Antibody Fv design against the GIY-YIG domain of UvrC

The target is the GIY-YIG domain of UvrABC system protein C from Pseudomonas paraeruginosa, a nuclease of DNA excision repair. The site spans strands, a loop and a neighbouring helix.

Target sequence: NRPGVYRMFDADAKLLYVGKAKSLKKRLASYFRKSGLAPKTAALVVRIAQVETTITANETEALLLEQTLIKEWRPPYNI

Starting Fv: VH: QITLKESGPTLVKPTQTLTLTCTFSGFSLSTGVLRISWIRQPPGKALEWLALIWGQDNKKNNPSLKSRLTVTKDTSKNQVVLTMTNMDPVDTATYYCAREGPRYAFDYWGQGTLVTVSS VL: DIQMTQSPSSLSTSVGDRVTITCRASQGIRNELAWYQQKPGKAPKLLIYEASSLESGVASRFSGSGSGTDFTFTISSLQPEDVATYFCQQYYKALSTFGQGTKLEIK

The two are predicted to dock like this:
Amino acid sequence: NRPGVYRMFDADAKLLYVGKAKSLKKRLASYFRKSGLAPKTAALVVRIAQVETTITANETEALLLEQTLIKEWRPPYNI
Amino acid sequence: QITLKESGPTLVKPTQTLTLTCTFSGFSLSTGVLRISWIRQPPGKALEWLALIWGQDNKKNNPSLKSRLTVTKDTSKNQVVLTMTNMDPVDTATYYCAREGPRYAFDYWGQGTLVTVSS
Amino acid sequence: DIQMTQSPSSLSTSVGDRVTITCRASQGIRNELAWYQQKPGKAPKLLIYEASSLESGVASRFSGSGSGTDFTFTISSLQPEDVATYFCQQYYKALSTFGQGTKLEIK
């Protein structure tokens, strides 16, 4: 229900994906539905071992944090 | 400038608990992606990975050491703490903390601290 | 566990010589291999990551190659300051493991 950034890690603690959302709870729930996932998203979900969130003051801070992490870490499931 | 430094006792007796602190600067664990490991090196022997802490509170311990290892962090102090129970003379080694950067190799190491376990 | 086997265990050679050290992984690790230099009483120093990428600030005489299971580290022309122990590390799996090291000396 709050804006922020989420990070998805595999079983070897490697960063798979970074995302942002207006509502972290709603966005994360959509990844774990039983059907309707695109093939790349389904492949990501199979690899997830840990998910962590950072709540930000606003959507602008979430965007900046997301972009910084994507640029530096280049997670394989981010484009 | 990125640095890490180990601190703690240099001599412990068998069966005692070792507590080592890694104090770091020049980076923060607050973004939840950086990883810090404890690694030891017995005199004249290969490096051995002990524990990894990453994210908000994710941890992985070397299974060969069973439950002897506890790793914790204090983000506000830029510290990671290793606790190792039931020390034995075979645990005599130089203990390092090291950072895994975005490429996952250990790009920064502390200077190391030699811990001797003897009566 | 992924075992890392280095060869040779020690090497004595002359200034200016080409040095080659090999590292073999017990299973495929892609290019997720690093090489370190460790001088006596000092912490390891990262030289090579991703099998062949030179870490910033590292002299260009150091290089690495390989992928999968077989990896090579090379010093193109040995300098006196290169006396150290060199070892590889796989970081393909979270239980990172290290080669036993190669002690390099000058004749």
């Amino acid at each position: 229900n709050r804006p922020g950034v989420y990070r998805m890690f595999d079983a070897d603690a490697k960063l798979l994906y970074v995302g942002k959302a207006k509502s972290l709870k709603k966005r994360l729930a959509s990844y774990f539905r039983k059907s309707g996932l695109a093939p790349k998203t389904a492949a990501l979900v199979v690899r997830i071992a840990q998910v962590e969130t950072t709540i930000t003051a606003n959507e602008t801070e979430a965007l900046l944090l997301e972009q910084t992490l994507i640029k530096e870490w280049r997670p394989p499931y981010n484009i | 400038q990125i640095t890490l430094k180990e601190s703690g006792p240099t001599l412990v007796k068998p069966t005692q608990t070792l507590t080592l602190t890694c104090t770091f600067s020049g980076f923060s664990l607050s973004t939840g992606v950086l990883r810090i490991s404890w690694i030891r090196q017995p005199p004249g022997k290969a490096l051995e990975w002990l524990a990894l802490i990453w994210g908000q509170d994710n941890k992985k311990n070397n299974p060969s050491l069973k439950s002897r290892l506890t790793v914790t962090k204090d983000t506000s102090k830029n510290q990671v703490v290793l606790t190792m129970t039931n020390m034995d003379p075979v645990d005599t080694a130089t203990y390092y903390c090291a950072r895994e950067g975005p490429r996952y190799a250990f790009d920064y190491w502390g200077q190391g601290t030699l811990v001797t376990v003897s009566s | 566990d992924i075992q890392m086997t280095q060869s040779p265990s020690s090497l004595s050679t002359s200034v200016g010589d080409r040095v080659t050290i090999t590292c073999r992984a017990s299973q495929g690790i892609r290019n997720e291999l690093a090489w370190y230099q460790q001088k006596p009483g000092k912490a390891p120093k990262l030289l090579i990551y991703e099998a062949s990428s030179l870490e910033s600030g590292v002299a260009s005489r150091f290089s690495g190659s390989g992928s999968g299971t077989d990896f090579t580290f090379t010093i193109s022309s040995l300098q006196p300051e290169d006396v150290a122990t060199y070892f590889c590390q796989q970081y393909y799996k979270a239980l990172s493991t290290f080669g036993q090291g190669t002690k390099l000396e000058i004749k």

Binder residues are labelled HC (heavy chain) or LC (light chain), and unlabelled residues belong to the target. Numbering is sequential along each chain. All structures and outcomes here are computed predictions that no experiment has verified.

At the start, CDR-H1 lies across Arg7, Leu15, Leu69 and Trp73, and CDR-H2 meets the strands around Phe9 and Glu52. CDR-H3 bridges loop residue Lys14 and helix residue Trp73, while the light chain engages Asp12 and Lys14. Each candidate is built on, and compared with, the working design, the best one so far.

1. The candidate has leucine in place of HC Val33, in CDR-H1. Predicted verdict: neutral. The longer side chain keeps valine's contacts with Arg7, Leu69 and Trp73 but loses Leu15. Elsewhere, HC Arg103 settles against Arg74, and the backbone of HC Thr31 loses its hydrogen bond to Arg7. These shifts may offset one another, and the starting Fv remains the working design.

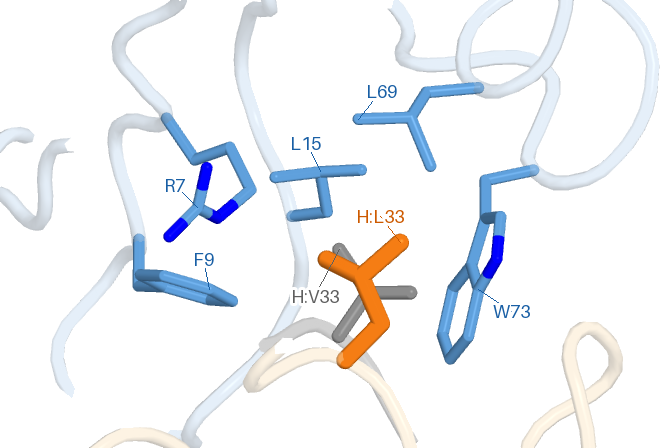
Leucine (new side chain, orange) in place of HC Val33 (old, gray), with target Arg7, Phe9, Leu15, Leu69 and Trp73 in blue. Each close-up shows one of several predicted models, with close polar atoms joined by dashes; the description keeps to bonds found in a majority of the models.

2. If leucine goes in place of HC Gly32, in CDR-H1, binding is predicted to rise. Glycine only grazes Arg7, Phe9 and Glu52, whereas leucine rests against Arg7, Thr54 and Leu65, reaching from the strands to the helix. The added nonpolar contact seems to outweigh several losses: the HC Thr31 hydrogen bond, HC Val33 against Arg7, and HC Leu34 against Trp73. The substitution is carried forward.

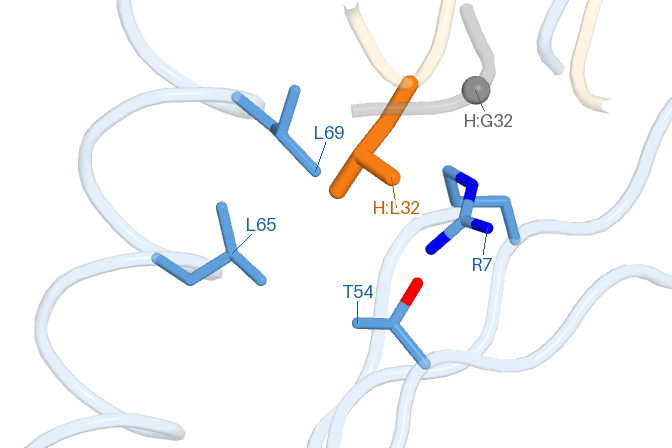
Leucine in place of HC Gly32, with target Arg7, Thr54, Leu65 and Leu69.

3. As long as it has lysine in place of HC Arg35 (CDR-H1) and methionine in place of HC Lys60 (CDR-H2), the binder is expected to underperform the working design. The new lysine keeps the hydrogen bond to the Ala13 backbone and the contact with Trp73, but no longer packs against Ala13. HC position 60 only brushes Ala11 either way. Arginine's flat guanidinium group may fit better, though the two effects cannot be separated. Neither substitution is kept.

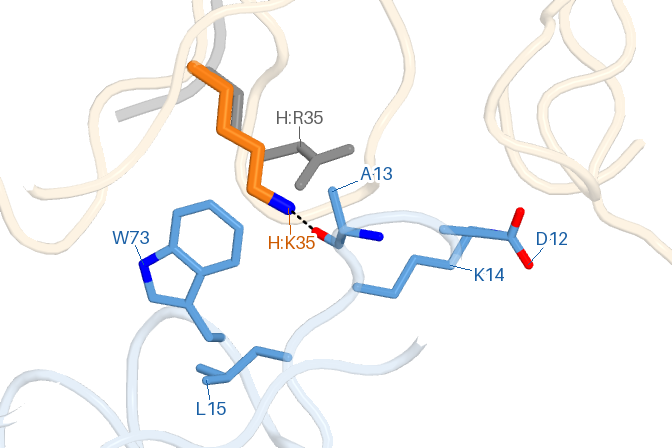
Lysine in place of HC Arg35, with target Asp12, Ala13, Lys14, Leu15 and Trp73.

4. Per the model, histidine in place of HC Gln56 (CDR-H2), together with phenylalanine in place of HC Tyr104 (CDR-H3), probably impairs recognition severely. Histidine retains the backbone hydrogen bond to Glu52 but loses glutamine's packing there and its bond to the Thr53 backbone. Phenylalanine still lies against Lys14 and Trp73 but has no hydroxyl to offer the Leu15 backbone. HC Leu32 also slips off Thr54 and Leu65. Either substitution could be responsible, and both are dropped.

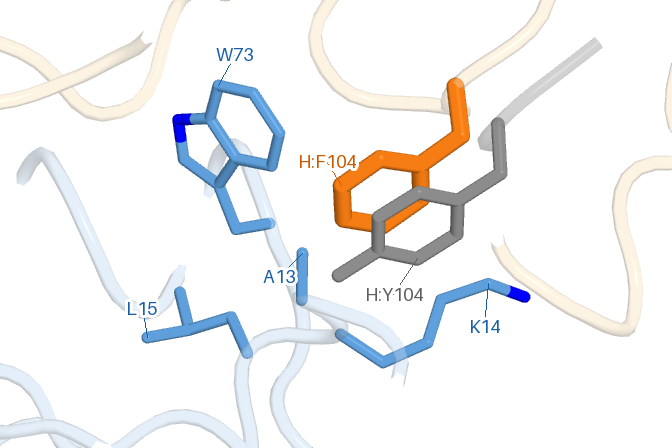
Phenylalanine in place of HC Tyr104, with target Ala13, Lys14, Leu15 and Trp73.

5. Change: tryptophan in place of HC Tyr104. Predicted hold on the target: much looser. The indole contacts Lys14, Leu15 and Trp73, but tyrosine's hydrogen bond to the Leu15 backbone is gone. HC Asn58 also lets go of Gln50, and HC Arg35 stops packing against Ala13. More aromatic surface apparently cannot replace a well-placed polar group, so tyrosine stays.

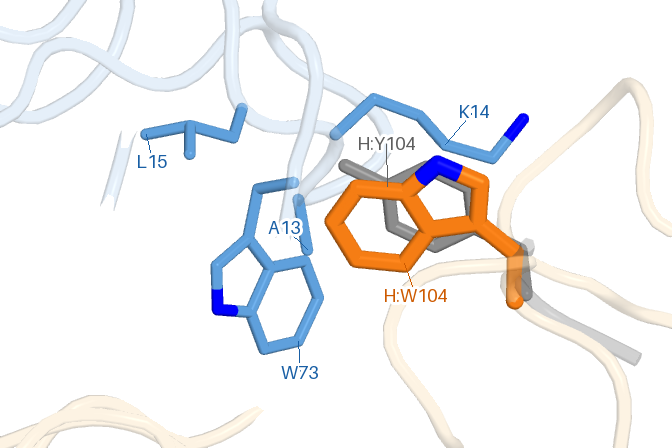
Tryptophan in place of HC Tyr104, with target Ala13, Lys14, Leu15 and Trp73.

6. With aspartate in place of HC Asn58, in CDR-H2, the modelled binder holds the target about as firmly. Asparagine hydrogen-bonds to Gln50 and Glu52, while aspartate simply lies against them and brings a negative charge close to Glu52. New hydrogen bonds, from the HC Leu32 backbone to Arg7 and from HC Arg103 to the Glu72 backbone, may compensate for that unfavorable pairing. Asparagine is retained.

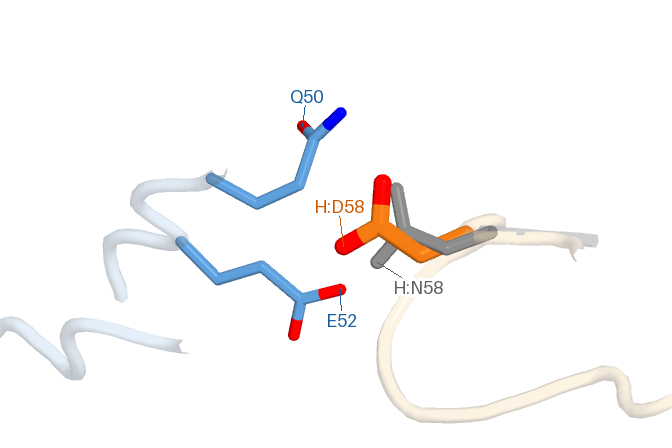
Aspartate in place of HC Asn58, with target Gln50 and Glu52.

7. The candidate has glycine in place of HC Tyr104. Predicted verdict: a loss. Removing the side chain removes both the packing against Lys14 and Trp73 and the bond to Leu15. CDR-H1 readjusts, with HC Val33 and HC Leu34 gaining contacts as HC Leu32 leaves Leu65, but this apparently does not cover the cost. The working design is unchanged.

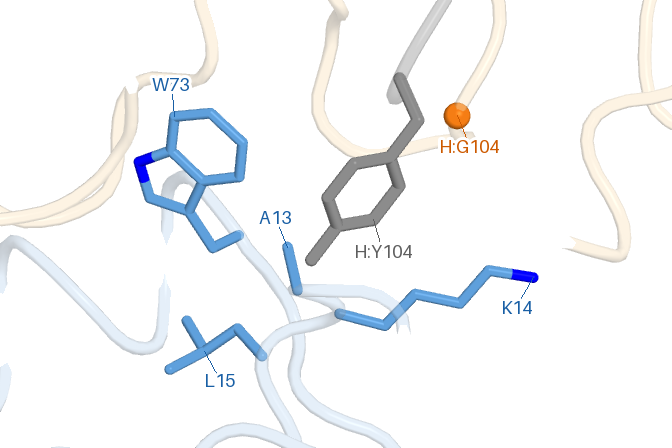
Glycine in place of HC Tyr104, with target Ala13, Lys14, Leu15 and Trp73.

8. If glutamate goes in place of both HC Tyr104 and LC Ala94 (CDR-L3), predicted binding falls steeply. In the working design, the tyrosine contacts Lys14, Leu15 and Trp73, and the alanine sits against Asp12 and bonds to it through its backbone. The candidate cannot be placed reliably on the target, so its contacts are unknown. Burying a charge beside Trp73 and repelling Asp12 are both plausible costs. Neither substitution is kept.

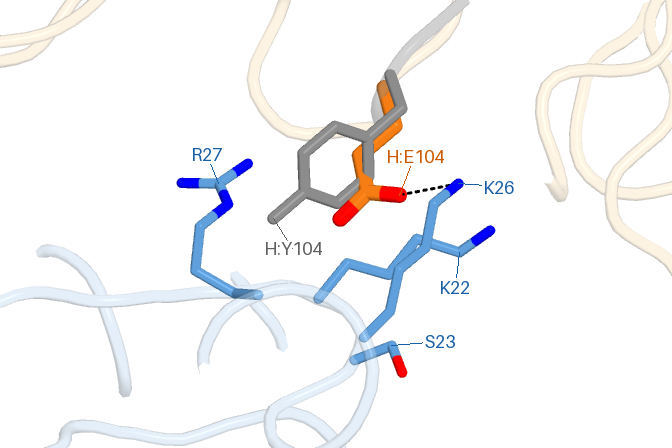
Glutamate in place of HC Tyr104, with the old binder overlaid on the new pose and target Lys22, Ser23, Lys26 and Arg27 drawn.

9. As long as leucine is included in place of HC Val33, now beside HC Leu32, the binder is expected to outbind the working design. Valine in this background reaches only Phe9 and Trp73. Leucine keeps both and adds Arg7, Leu15 and Leu69, covering a largely hydrophobic patch between strand and helix. The same substitution is neutral in candidate 1, which suggests that HC Leu32 positions the loop so that the extra length becomes useful. It joins the working design.

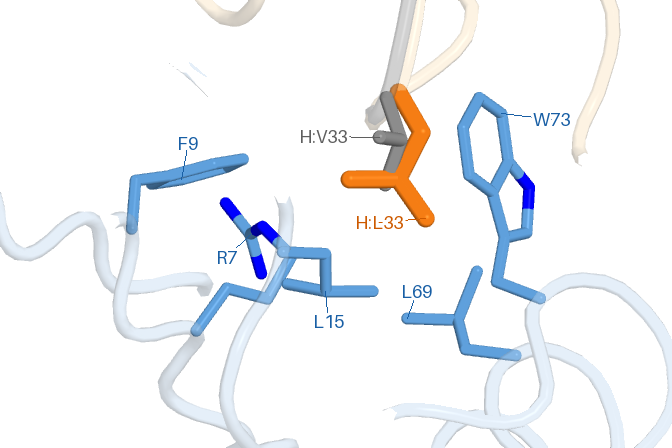
Leucine in place of HC Val33, with target Arg7, Phe9, Leu15, Leu69 and Trp73.

10. Per the model, tryptophan in place of HC Leu33, with arginine in place of HC Pro102 (CDR-H3), probably impairs recognition. Tryptophan touches only Leu65 and Leu69, and neighbouring HC Leu32 stops packing against Arg7 and Leu65. Arginine preserves proline's contacts with Glu72 and Trp73 and adds a bond to the Glu72 backbone. The contacts suggest an oversized indole, although the pairing leaves that unproven. Both are set aside.

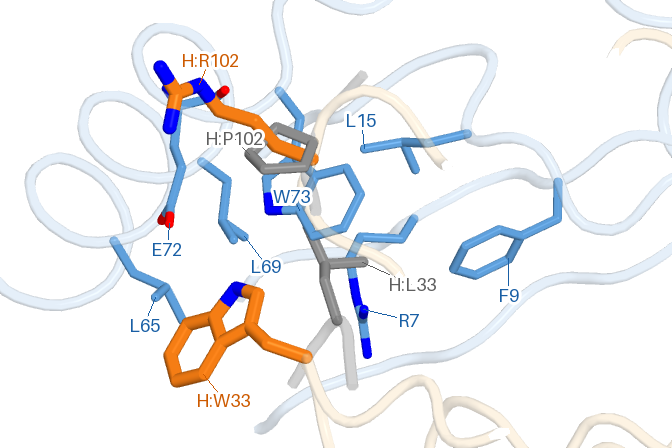
Tryptophan in place of HC Leu33 and arginine in place of HC Pro102, with target residues including Leu65, Leu69, Glu72 and Trp73.

11. Change: lysine in place of HC Gly55, in CDR-H2. Predicted hold on the target: much looser. Glycine hardly reaches Glu52, whereas lysine forms a salt bridge with it and a hydrogen bond to the Thr53 backbone. However, the binder shifts, HC Leu32 loses Arg7 and Leu65, and HC Leu33 loses Phe9. The attractive local contacts seem to come at the expense of more valuable CDR-H1 packing. Glycine stays.

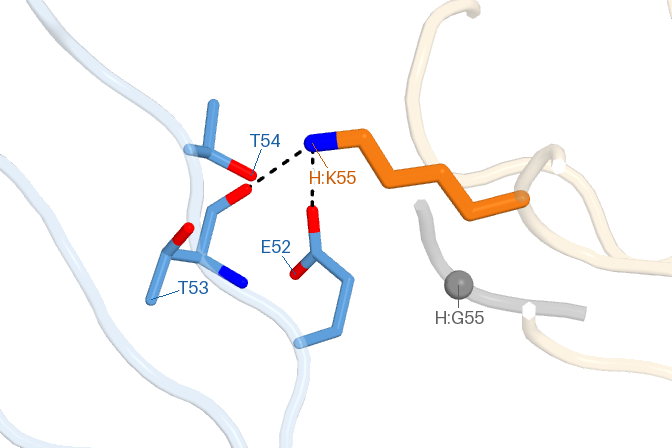
Lysine in place of HC Gly55, with the old binder overlaid on the new pose and target Glu52, Thr53 and Thr54 drawn.

12. With tyrosine in place of HC Trp54 (CDR-H2) and histidine in place of LC Leu95 (CDR-L3), the modelled binder holds the target slightly more firmly. Tyrosine keeps an aromatic ring against Phe9 and Ala13 but gives up Gln50. Neither residue at LC position 95 makes lasting contact with the target. The contacts do not explain the small gain. Both substitutions are carried forward.

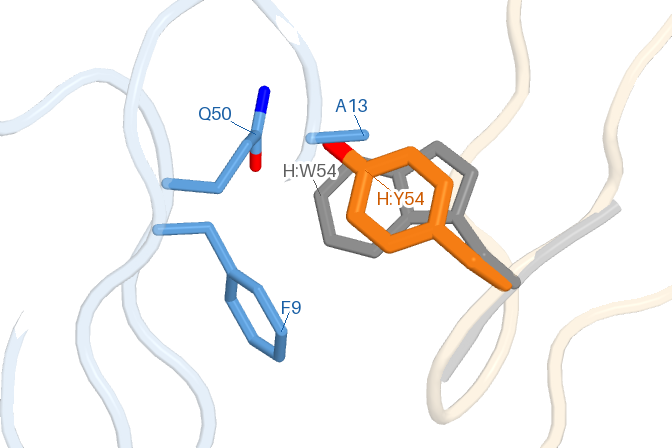
Tyrosine in place of HC Trp54, with target Phe9, Ala13 and Gln50.

13. The candidate has methionine in place of HC Tyr104. Predicted verdict: a loss. Methionine stays against Lys14 but loses Trp73 and the bond to Leu15. New hydrogen bonds join HC Ser30 to Glu72 and HC Gln56 to Thr54, while LC Arg30 approaches the like-charged Lys14. A flexible hydrophobic chain seems a poor stand-in for the ring and hydroxyl, and it is not kept.

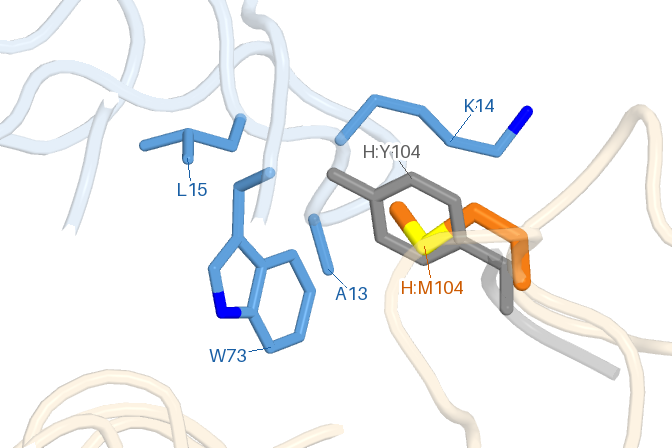
Methionine in place of HC Tyr104, with target Ala13, Lys14, Leu15 and Trp73.

14. If aspartate goes in place of HC Tyr104, computed binding drops sharply. Despite its opposite charge, aspartate scarcely meets Lys14, and the contacts with Trp73 and Leu15 disappear. HC Arg35 also loses its packing against Trp73. A short carboxylate probably pays for shedding water here without gaining a salt bridge. The working design keeps tyrosine.

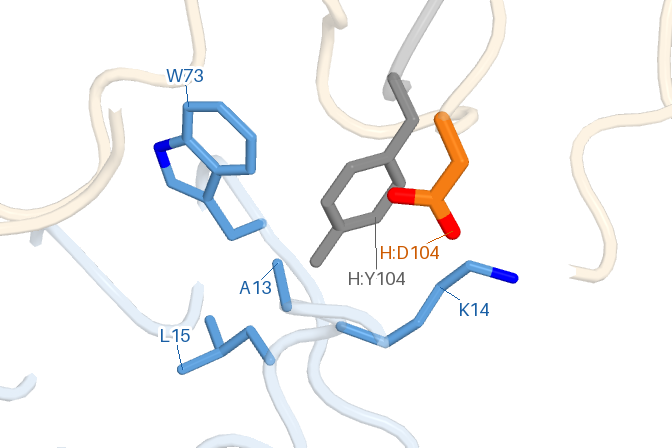
Aspartate in place of HC Tyr104, with target Ala13, Lys14, Leu15 and Trp73.

15. As long as tryptophan is restored in place of HC Tyr54, the binder is expected to track the working design closely. Both rings lie against Phe9 and Ala13, and tryptophan regains Gln50. Because LC His95 is still present, this isolates HC position 54 and suggests that tyrosine alone does not account for the slight gain in candidate 12. The two aromatics look interchangeable, and tyrosine remains.

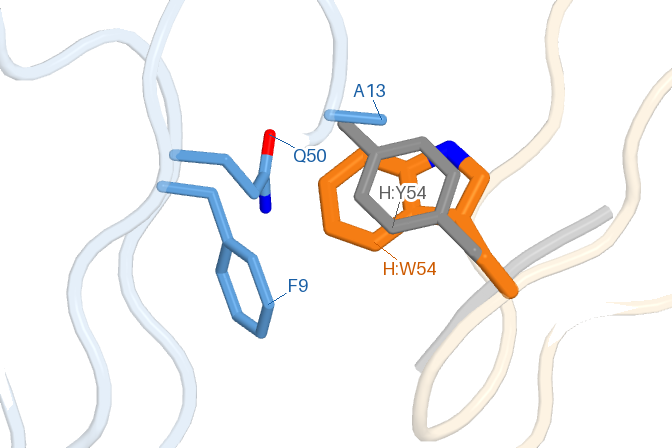
Tryptophan in place of HC Tyr54, with target Phe9, Ala13 and Gln50.

16. Per the model, threonine in place of HC Arg103, in CDR-H3, probably leaves recognition intact. Arginine bonds to the Trp73 backbone but sits near the positive charge of Arg74. Threonine makes no persistent contact, so losing the bond and relieving the repulsion may roughly cancel. HC Ser30 also gains a hydrogen bond to Glu72. The substitution is not adopted.

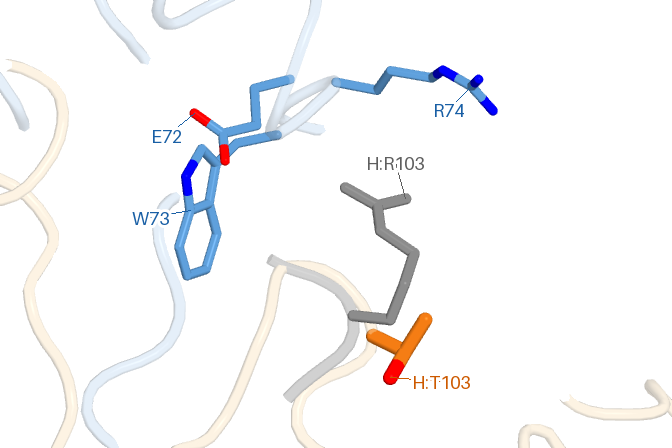
Threonine in place of HC Arg103, with target Glu72, Trp73 and Arg74.

17. Change: serine in place of HC Leu33 and leucine in place of HC Pro102. Predicted hold on the target: looser. Serine touches and hydrogen-bonds to Trp73 but gives up Arg7, Phe9, Leu15 and Leu69. The new leucine meets Glu72 and Trp73, as proline does. Uncovering the hydrophobic patch is the likelier cause, though neither substitution is tested alone. Both are dropped.

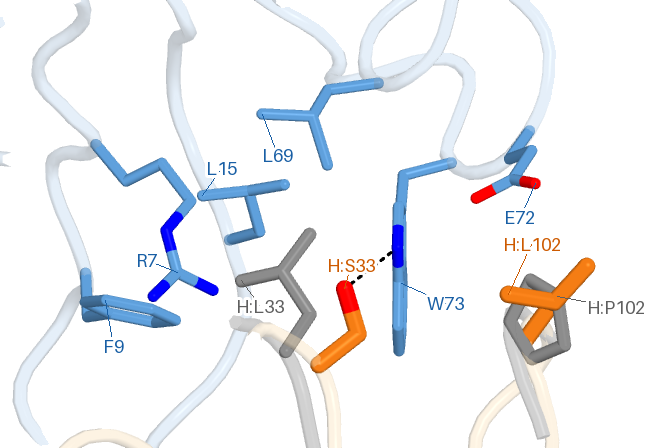
Serine in place of HC Leu33 and leucine in place of HC Pro102, with target Arg7, Phe9, Leu15, Leu69, Glu72 and Trp73.

18. With glutamine in place of LC Glu32 (CDR-L1) and arginine in place of LC Lys93 (CDR-L3), the modelled binder holds the target about as firmly. Glutamine forfeits the salt bridge to Lys14, while arginine forms one with Asp12, which the lysine now only skims. One ion pair appears to be traded for another, and the working design stands.

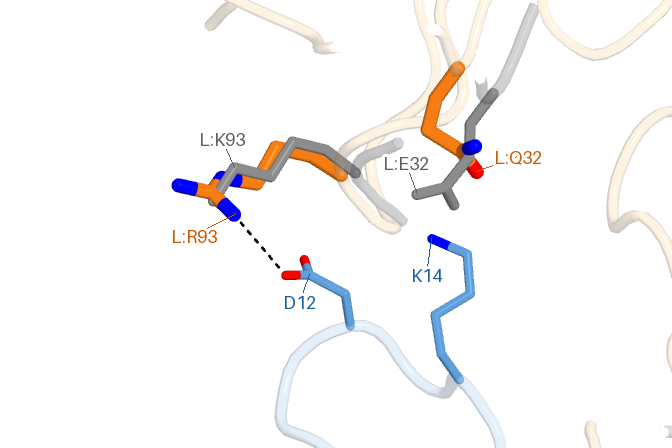
Arginine in place of LC Lys93 and glutamine in place of LC Glu32, with target Asp12 and Lys14.

The best design overall is candidate 12, which is predicted to bind far better than the starting Fv and has a confidently modelled interface. It differs from the start by HC Leu32, HC Leu33, HC Tyr54 and LC His95.

Final Fv: VH: QITLKESGPTLVKPTQTLTLTCTFSGFSLSTLLLRISWIRQPPGKALEWLALIYGQDNKKNNPSLKSRLTVTKDTSKNQVVLTMTNMDPVDTATYYCAREGPRYAFDYWGQGTLVTVSS VL: DIQMTQSPSSLSTSVGDRVTITCRASQGIRNELAWYQQKPGKAPKLLIYEASSLESGVASRFSGSGSGTDFTFTISSLQPEDVATYFCQQYYKAHSTFGQGTKLEIK

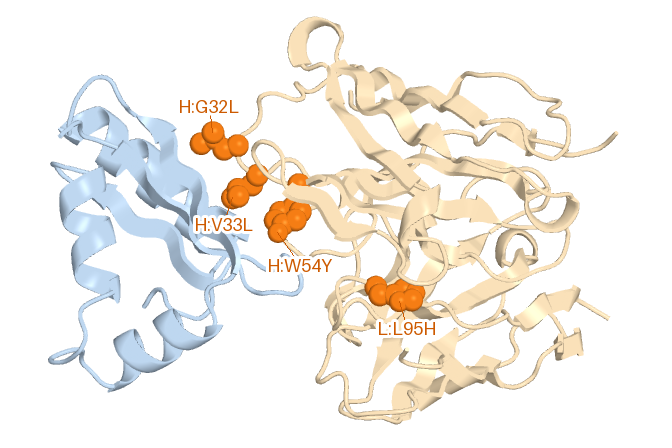
The final complex, with the target pale blue, the binder pale orange and the side chains that differ from the start as orange spheres.

For this target, the predictions favor a pair of medium-sized aliphatic side chains in CDR-H1. HC Leu32 reaches Arg7, Thr54 and Leu65, and alongside it HC Leu33 covers Phe9, Leu15, Leu69 and Trp73. They also favor tyrosine at HC position 104, the only residue tried there that combines packing against Lys14 and Trp73 with a hydrogen bond to the Leu15 backbone.

Around this core, the favored designs keep tyrosine or tryptophan at HC position 54 against Phe9, glycine at HC position 55, and HC Arg35 and HC Gln56 bonded to the target's backbone. The CDR-L3 backbone engages Asp12 and Lys14. HC positions 58 and 103 and the light-chain salt bridges appear to allow some variation. The predictions argue against replacing HC Tyr104, against adding a salt bridge that displaces CDR-H1 and, less certainly, against very bulky or small polar residues at HC position 33.